# Mutating a minibinder against a MOSC domain protein

The target is a MOSC domain-containing protein from Methylococcaceae: MSILENNGRCQGRLVWIGLRPARRAPLLTAAEARVDPSSGLEGDHFAGRYNRQRQITLIQAEHLSVISALLEQPVEAAQLRRNLLIAGINLLALKGQLVSIGDVLLRISGHCHPCSRMEASLGPGGYDAMRGHGGVTAEVLRGGILRVGDRVTRAQQDLFAEVEGDSVGAEDRE

The starting design is an 83-residue helical minibinder: GVLDEIQFYENIIEAQSAIIQKLQDEFDEDDEEIKEAFDIYNDLKSRMYATENLEIKRDLLFQIVLIQAVIIPLYTKAIKRNQ

Predicted structure:
């Protein structure tokens, strides 16, 4: 009983926060960061700012270990230019679903693909080593302050909170 | 059926999103045409997540496929102008 419960932990932790102050600038490590639905992660510069589906990027600590093993060298989240390092939860399985980090609510929007500059950042083979292990993108649905140490959990699908009470079809009942 | 069509469009959207992410990594300057196209894209995504009607969702997903196909050449055009 208890061994299976320990193995079934579906809660993660926010381990590290990185902010990209400018294009191609080194990431800044932060203990906390403000998140807003209209603008995403405060103090962070990301390419494609018009695309709300890329407001925040997340990568699993477990996937850094995979990339490190493939490249036979240490790899850190800052080198991959991801915002949030998460441990203990499978983010790829949560595509399209809601994730809570403390009071912040995100929707995982898809894969975060390695950028064309990863070979320069990681050395030969870096781009290919990241394929499938590069993390996910997310949209901010509810803002707040992210803090290193926050619990990361799958949130219940809140279908009724996200759907307007009226629809076009309501008029067909005349 | 409708669920098969939804999955088909979602697969295309994922593939086009990968292309767009690569283009966004190469071009991150202001461009009015790109901004206008993303205004449409963002609205379609919002409406797609909001609907419970599968036929409306399918039709919105198809519109998302189309707007991504517009976005991609806008980026390649903008990149060429900067060369």
């Amino acid at each position: 009983m208890s061994i299976l419960e320990n193995n079934g932990r579906c809660q993660g932790r926010l381990v590290w926060i990185g902010l990209r102050p400018a294009r191609r600038a080194p990431l800044l490590t932060a203990a906390e960061a403000r998140v807003d639905p209209s603008s995403g992660l405060e103090g962070d510069h990301f390419a494609g700012r018009y695309n709300r589906q890329r407001q925040i990027t997340l990568i699993q600590a477990e996937h850094l270990s995979v990339i490190s093993a493939l490249l036979e060298q240490p790899v850190e989240a800052a080198q991959l230019r991801r915002n949030l390092l998460i441990a203990g939860i499978n983010l790829l399985a949560l595509k399209g679903q809601l994730v809570s980090i403390g009071d912040v609510l995100l929707r995982i929007s898809g894969h975060c693909h390695p950028c064309s500059r990863m070979e320069a950042s990681l050395g030969p083979g870096g781009y290919d080593a990241m394929r499938g292990h590069g993390g996910v993108t997310a949209e901010v649905l509810r803002g707040g302050i992210l803090r290193v140490g926050d619990r990361v959990t799958r949130a219940q699908q809140d279908l009724f909170a996200e759907v307007e009470g009226d629809s076009v079809g309501a008029e067909d009942r005349e | 059926g409708v669920l098969d069509e939804i999955q088909f469009y979602e697969n295309i959207i994922e593939a086009q999103s990968a292309i767009i992410q690569k283009l966004q990594d190469e071009f991150d300057e202001d461009d009015e045409e790109i901004k206008e196209a993303f205004d449409i894209y963002n609205d379609l995504k919002s409406r797609m997540y909001a609907t419970e009607n599968l036929e409306i969702k399918r039709d919105l997903l198809f519109q998302i496929v189309l707007i991504q196909a517009v976005i991609i050449p806008l980026y390649t055009k903008a990149i060429k102008r900067n060369q």

The site consists mostly of loops and is rich in basic residues. The binder's first helix meets target Arg23, Arg54, Lys95, His111 and His113, while the following loop and second helix cover the target stretch from Tyr50 to Gln53.

All structures and binding effects here are computed predictions, not measurements. Each variant is built from and compared with the best design so far, called the template.

## E36K and P73A

What happens when binder Glu36 becomes lysine and Pro73 becomes alanine?

Result: Predicted affinity is higher, and both mutations enter the template. Neither position makes a lasting target contact before or after, so the interface offers no explanation. Removing proline may steady the third helix, but that mutation is not tested alone.

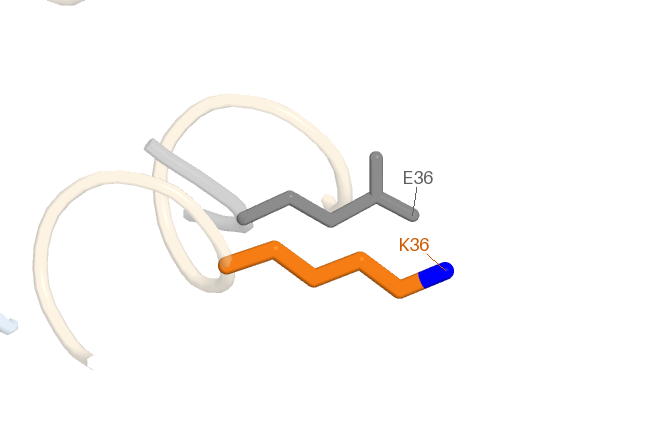
E36K, with the old side chain gray and the new one orange; target residues, blue in close-ups, are too distant to appear here. Here and below, any dashes link polar atoms that lie close in one sampled model; the text follows the consensus of the predictions, so the two can differ.

## Q21R and I34D

How does the binder fare with arginine at 21 and aspartate at 34?

Result: It is predicted to bind far more weakly, and the template stays. Binder Gln21 normally hydrogen-bonds to the backbone of target His111 and His113, while binder Ile34 rests against target Tyr50. The variant cannot be placed reliably. A positive charge near target Arg54 could be responsible, as could the loss of a hydrophobic contact.

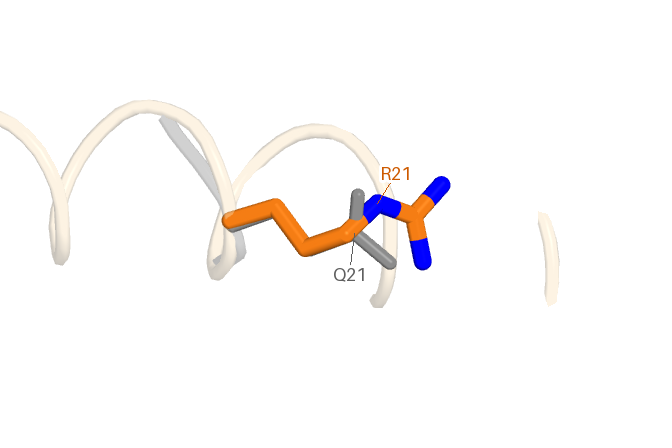
Q21R, with the old binder overlaid on the new pose and no target residue near enough to draw.

## D25E and K35E

What if binder Asp25 and Lys35 both become glutamate?

Result: Predicted affinity is lower, so neither is kept. Position 35 still touches target Tyr50, and position 25 retains its backbone hydrogen bond to target Arg23 but loses its salt bridge with target Arg54. The longer acid may fit poorly, although the charge reversal at 35 could also matter.

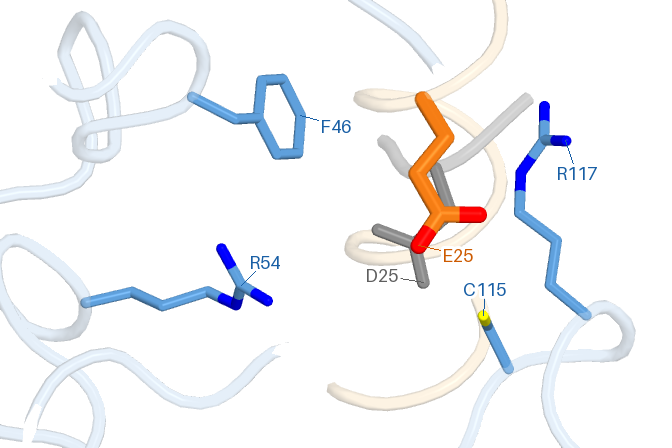
D25E beside target Phe46, Arg54, Cys115 and Arg117.

## E5Q and K45Y

What do glutamine at binder position 5 and tyrosine at 45 do?

Result: This variant is predicted to bind more tightly and becomes the template. Position 5 has no consistent target partner either way. On the second helix, Tyr45 lies against target Gln53, as lysine did. The ring may offer a broader packing surface, but the two mutations' effects cannot be separated.

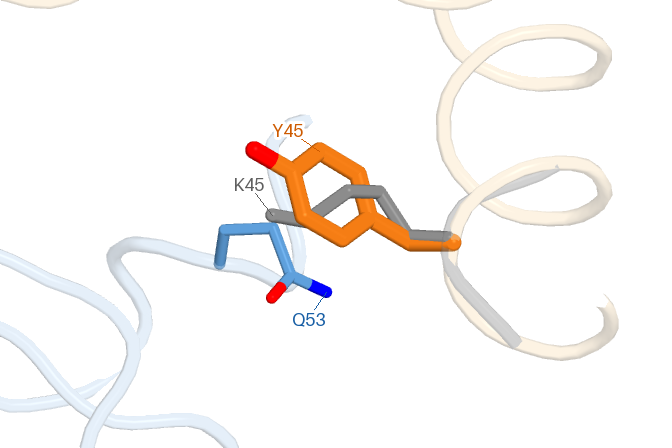
K45Y beside target Gln53, with the old binder overlaid on the new pose.

## I56E

Does replacing Ile56 with glutamate in the binder's third helix matter?

Result: Predicted affinity is about the same, and the template keeps isoleucine. Neither side chain engages the target steadily, which fits the outcome.

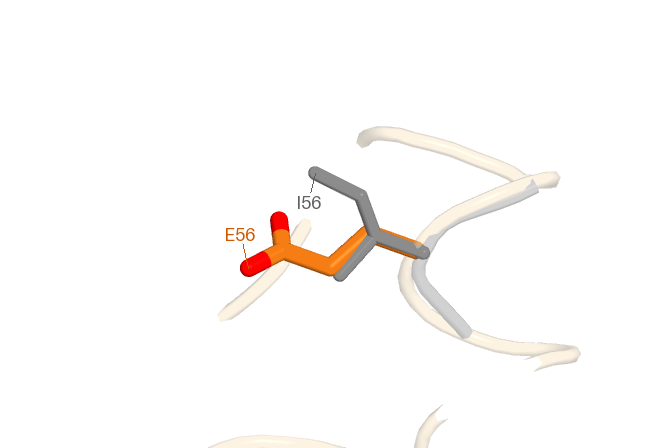
I56E, with no target residue close enough to show.

## Q24D and F38V

What follows when binder Gln24 becomes aspartate and Phe38 becomes valine?

Result: Predicted affinity is much lower, and the pair is dropped. Gln24 hydrogen-bonds to target Asn51 and Arg54, whereas Asp24 makes only a backbone hydrogen bond to target Arg23. Binder Asp25 also loses its salt bridge. Val38 still touches target Tyr50 and Asn51. The acid may be too short, the valine too small, or both.

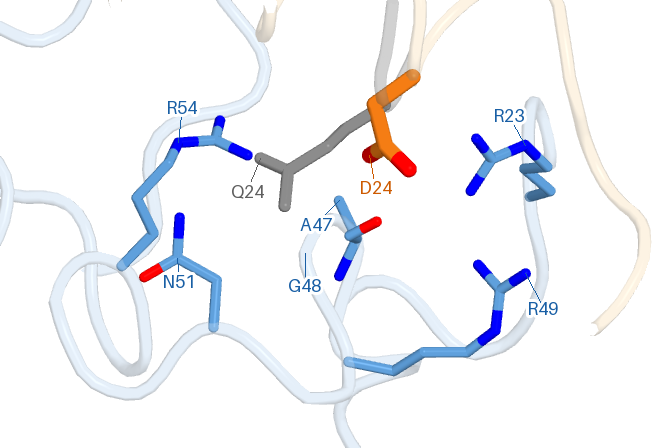
Q24D among target residues including Arg23, Asn51 and Arg54.

## D25L

How does leucine compare with aspartate at binder position 25?

Result: The variant is predicted to bind more weakly, so Asp25 stays. Leucine preserves the contacts with target Arg23 and Cys115 but cannot form the salt bridge with target Arg54. Neighbouring binder Gln24 loses its hydrogen bonds too, suggesting that the charge pair helps organize this patch.

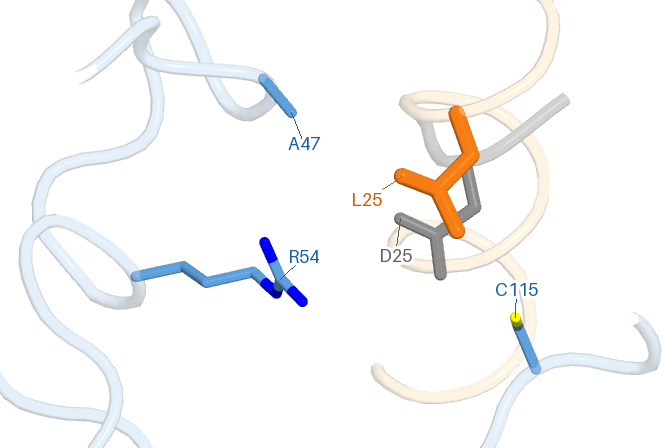
D25L with target Ala47, Arg54 and Cys115.

## F27A and D31H

What about alanine at 27 and histidine at 31 in the binder's loop?

Result: Predicted affinity hardly moves, and the template stands. Phe27 only grazes target Arg23, while Ala27 makes a backbone hydrogen bond to it. His31 loses the backbone hydrogen bond that Asp31 makes to target Tyr50. These and other gains and losses may cancel.

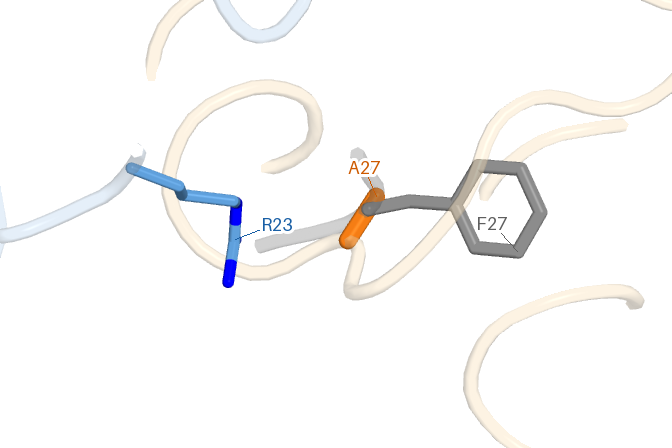
F27A next to target Arg23.

## A18H

What does histidine do in place of Ala18 on the binder's first helix?

Result: Predicted affinity is essentially unchanged, and alanine remains. Both residues sit against target His113, so the larger ring seems to be accommodated without adding much. Binder Gln21 loses its backbone hydrogen bond to target Arg54 at no evident net cost.

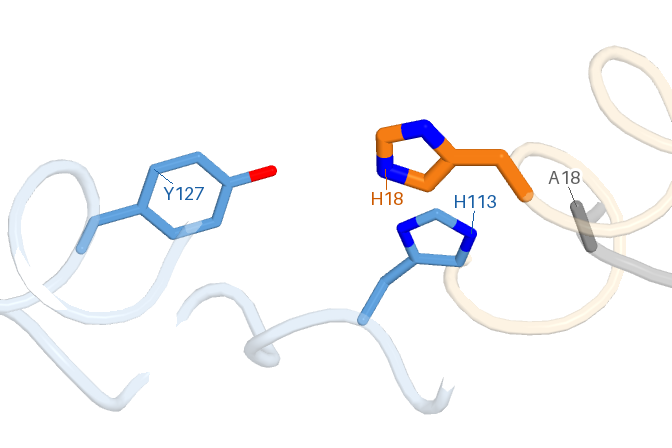
A18H near target His113 and Tyr127.

## F27Q and Y45H

What if binder Phe27 becomes glutamine and Tyr45 becomes histidine?

Result: The variant is predicted to bind about as tightly as the template, which is retained. Position 27 still only brushes target Arg23, and His45 takes over the packing against target Gln53. Either ring seems workable there.

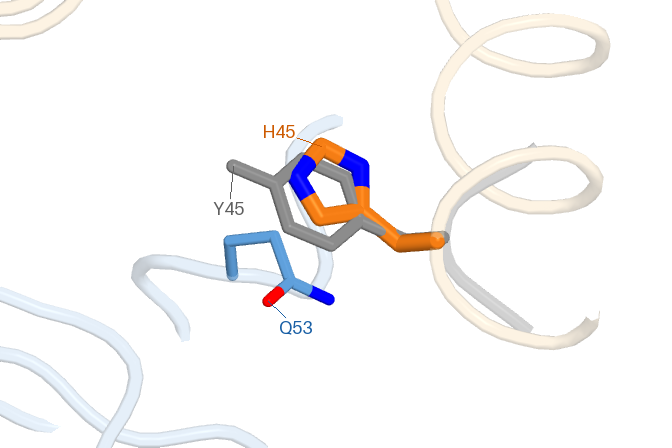
Y45H alongside target Gln53.

## D25S and F38I

How do serine at binder position 25 and isoleucine at 38 fare?

Result: Predicted affinity is far lower, and neither is adopted. In the template, Asp25 pairs with target Arg54, and Phe38 lies against target Tyr50 and Asn51. No dependable binding arrangement emerges for the variant, so blaming the missing charge or the missing ring is only an inference.

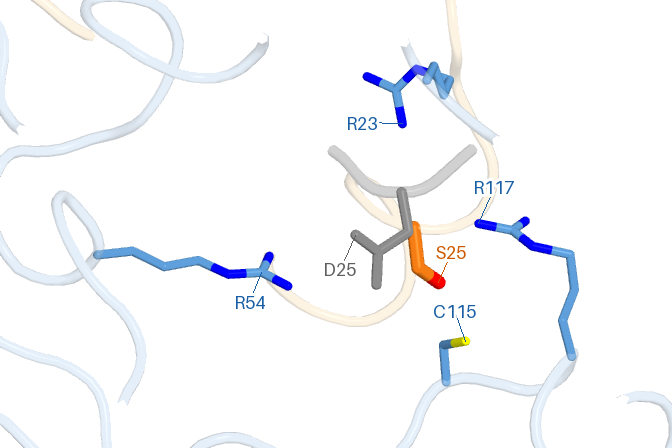
D25S with target Arg23, Arg54, Cys115 and Arg117.

## Q24Y

What is the effect of tyrosine at binder position 24?

Result: The design is predicted to bind more weakly and is set aside. Tyrosine reaches target Phe46 but gives up glutamine's hydrogen bonds to target Asn51 and Arg54. Farther away, binder Glu14 loses its salt bridge with target Lys95, hinting that the bulky ring shifts the helix.

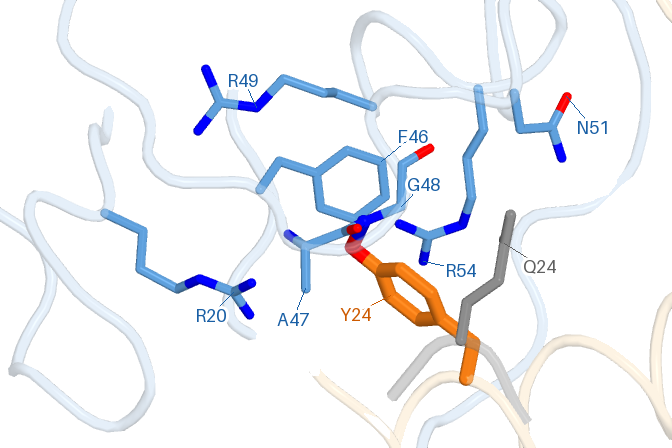
Q24Y amid target residues including Phe46, Asn51 and Arg54.

## Q24E

What is the effect of glutamate at the same position?

Result: Predicted affinity is higher, and Q24E joins the template. Binder Glu24 keeps the hydrogen bond to target Asn51, packs against target Phe46 and Asn51, and turns the hydrogen bond with target Arg54 into a salt bridge. Glutamate combines glutamine's reach with a negative charge. That probably suits this spot, since the shorter aspartate, tried alongside F38V, forms no such bridge.

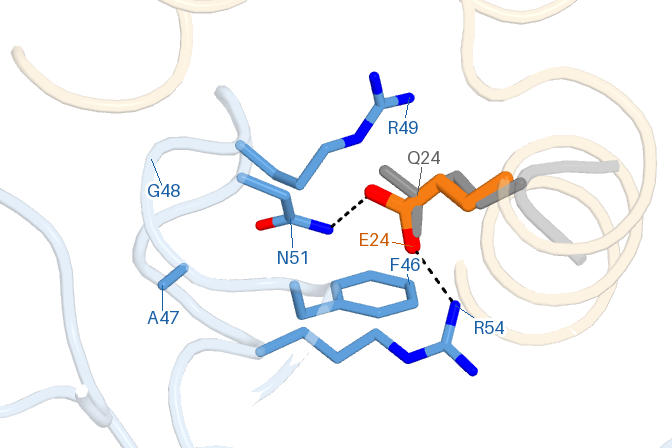
Q24E surrounded by target residues including Phe46, Asn51 and Arg54.

## E14L and D25N

What happens with leucine at binder position 14 and asparagine at 25?

Result: Predicted affinity is lower, leaving the template as it is. Leu14 touches target His111 and His113 but forfeits the salt bridge to target Lys95. Asn25 holds target Arg54 by a hydrogen bond instead of a salt bridge. Either lost charge pair could account for the decline.

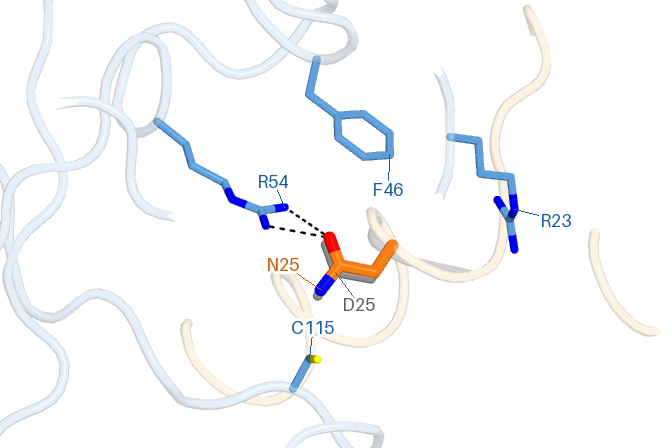
D25N beside target Arg23, Phe46, Arg54 and Cys115.

## D30L

Does leucine in place of the binder's loop residue Asp30 make a difference?

Result: Predicted affinity stays roughly level, and the mutation is not carried forward. Aspartate's hydrogen bond to target Tyr50 gives way to a glancing contact. New interactions, including a backbone hydrogen bond from binder Glu24 to target Arg49, may compensate.

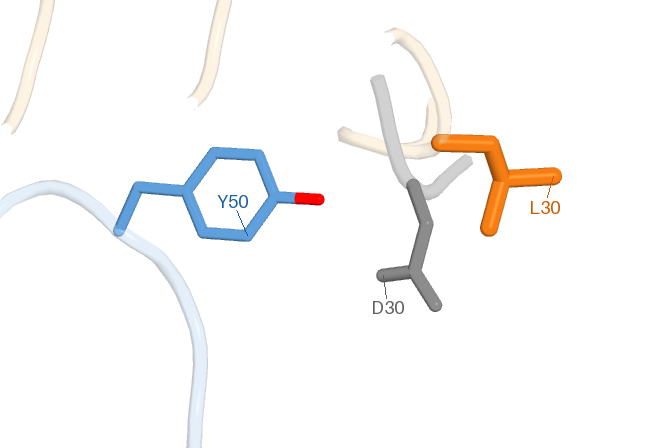
D30L next to target Tyr50.

## The final design

The best design is the Q24E variant, which also carries E5Q, E36K, K45Y and P73A. It is predicted to bind far more tightly than the starting design, with a confidently modelled interface.

Its sequence is: GVLDQIQFYENIIEAQSAIIQKLEDEFDEDDEEIKKAFDIYNDLYSRMYATENLEIKRDLLFQIVLIQAVIIALYTKAIKRNQ

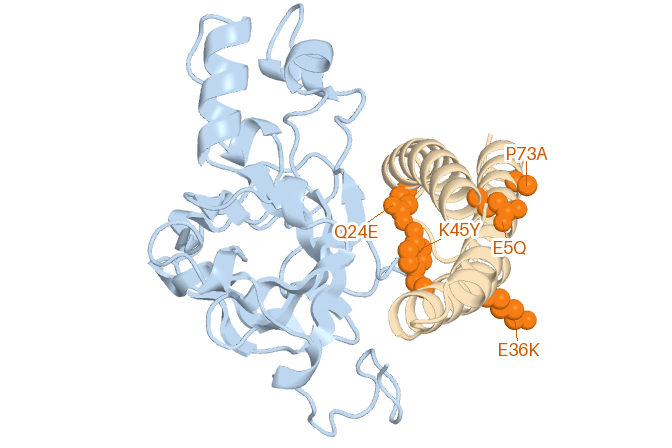
The final complex, with the target pale blue, the binder pale orange and the mutated side chains as orange spheres.

## What this target wants

The predictions favor acids that reach the target's basic residues. Binder Glu24 and Asp25 share target Arg54, binder Glu14 pairs with target Lys95, and binder Asp28 pairs with target Arg23. Length appears to matter along with charge, with glutamate preferred at 24 and aspartate at 25.

Around these, the favored design keeps Gln21 for hydrogen bonds to the target backbone, hydrophobic Ile34 and Phe38 against target Tyr50, and a ring at 45 against target Gln53. Binder positions 18, 27, 30, 31 and 56 tolerate the substitutions tried.

The predictions argue against removing the charge at binder position 25 or placing tyrosine at 24. They also suggest avoiding leucine at 14, arginine at 21, aspartate at 34 and smaller side chains at 38, though that evidence comes only from paired mutations.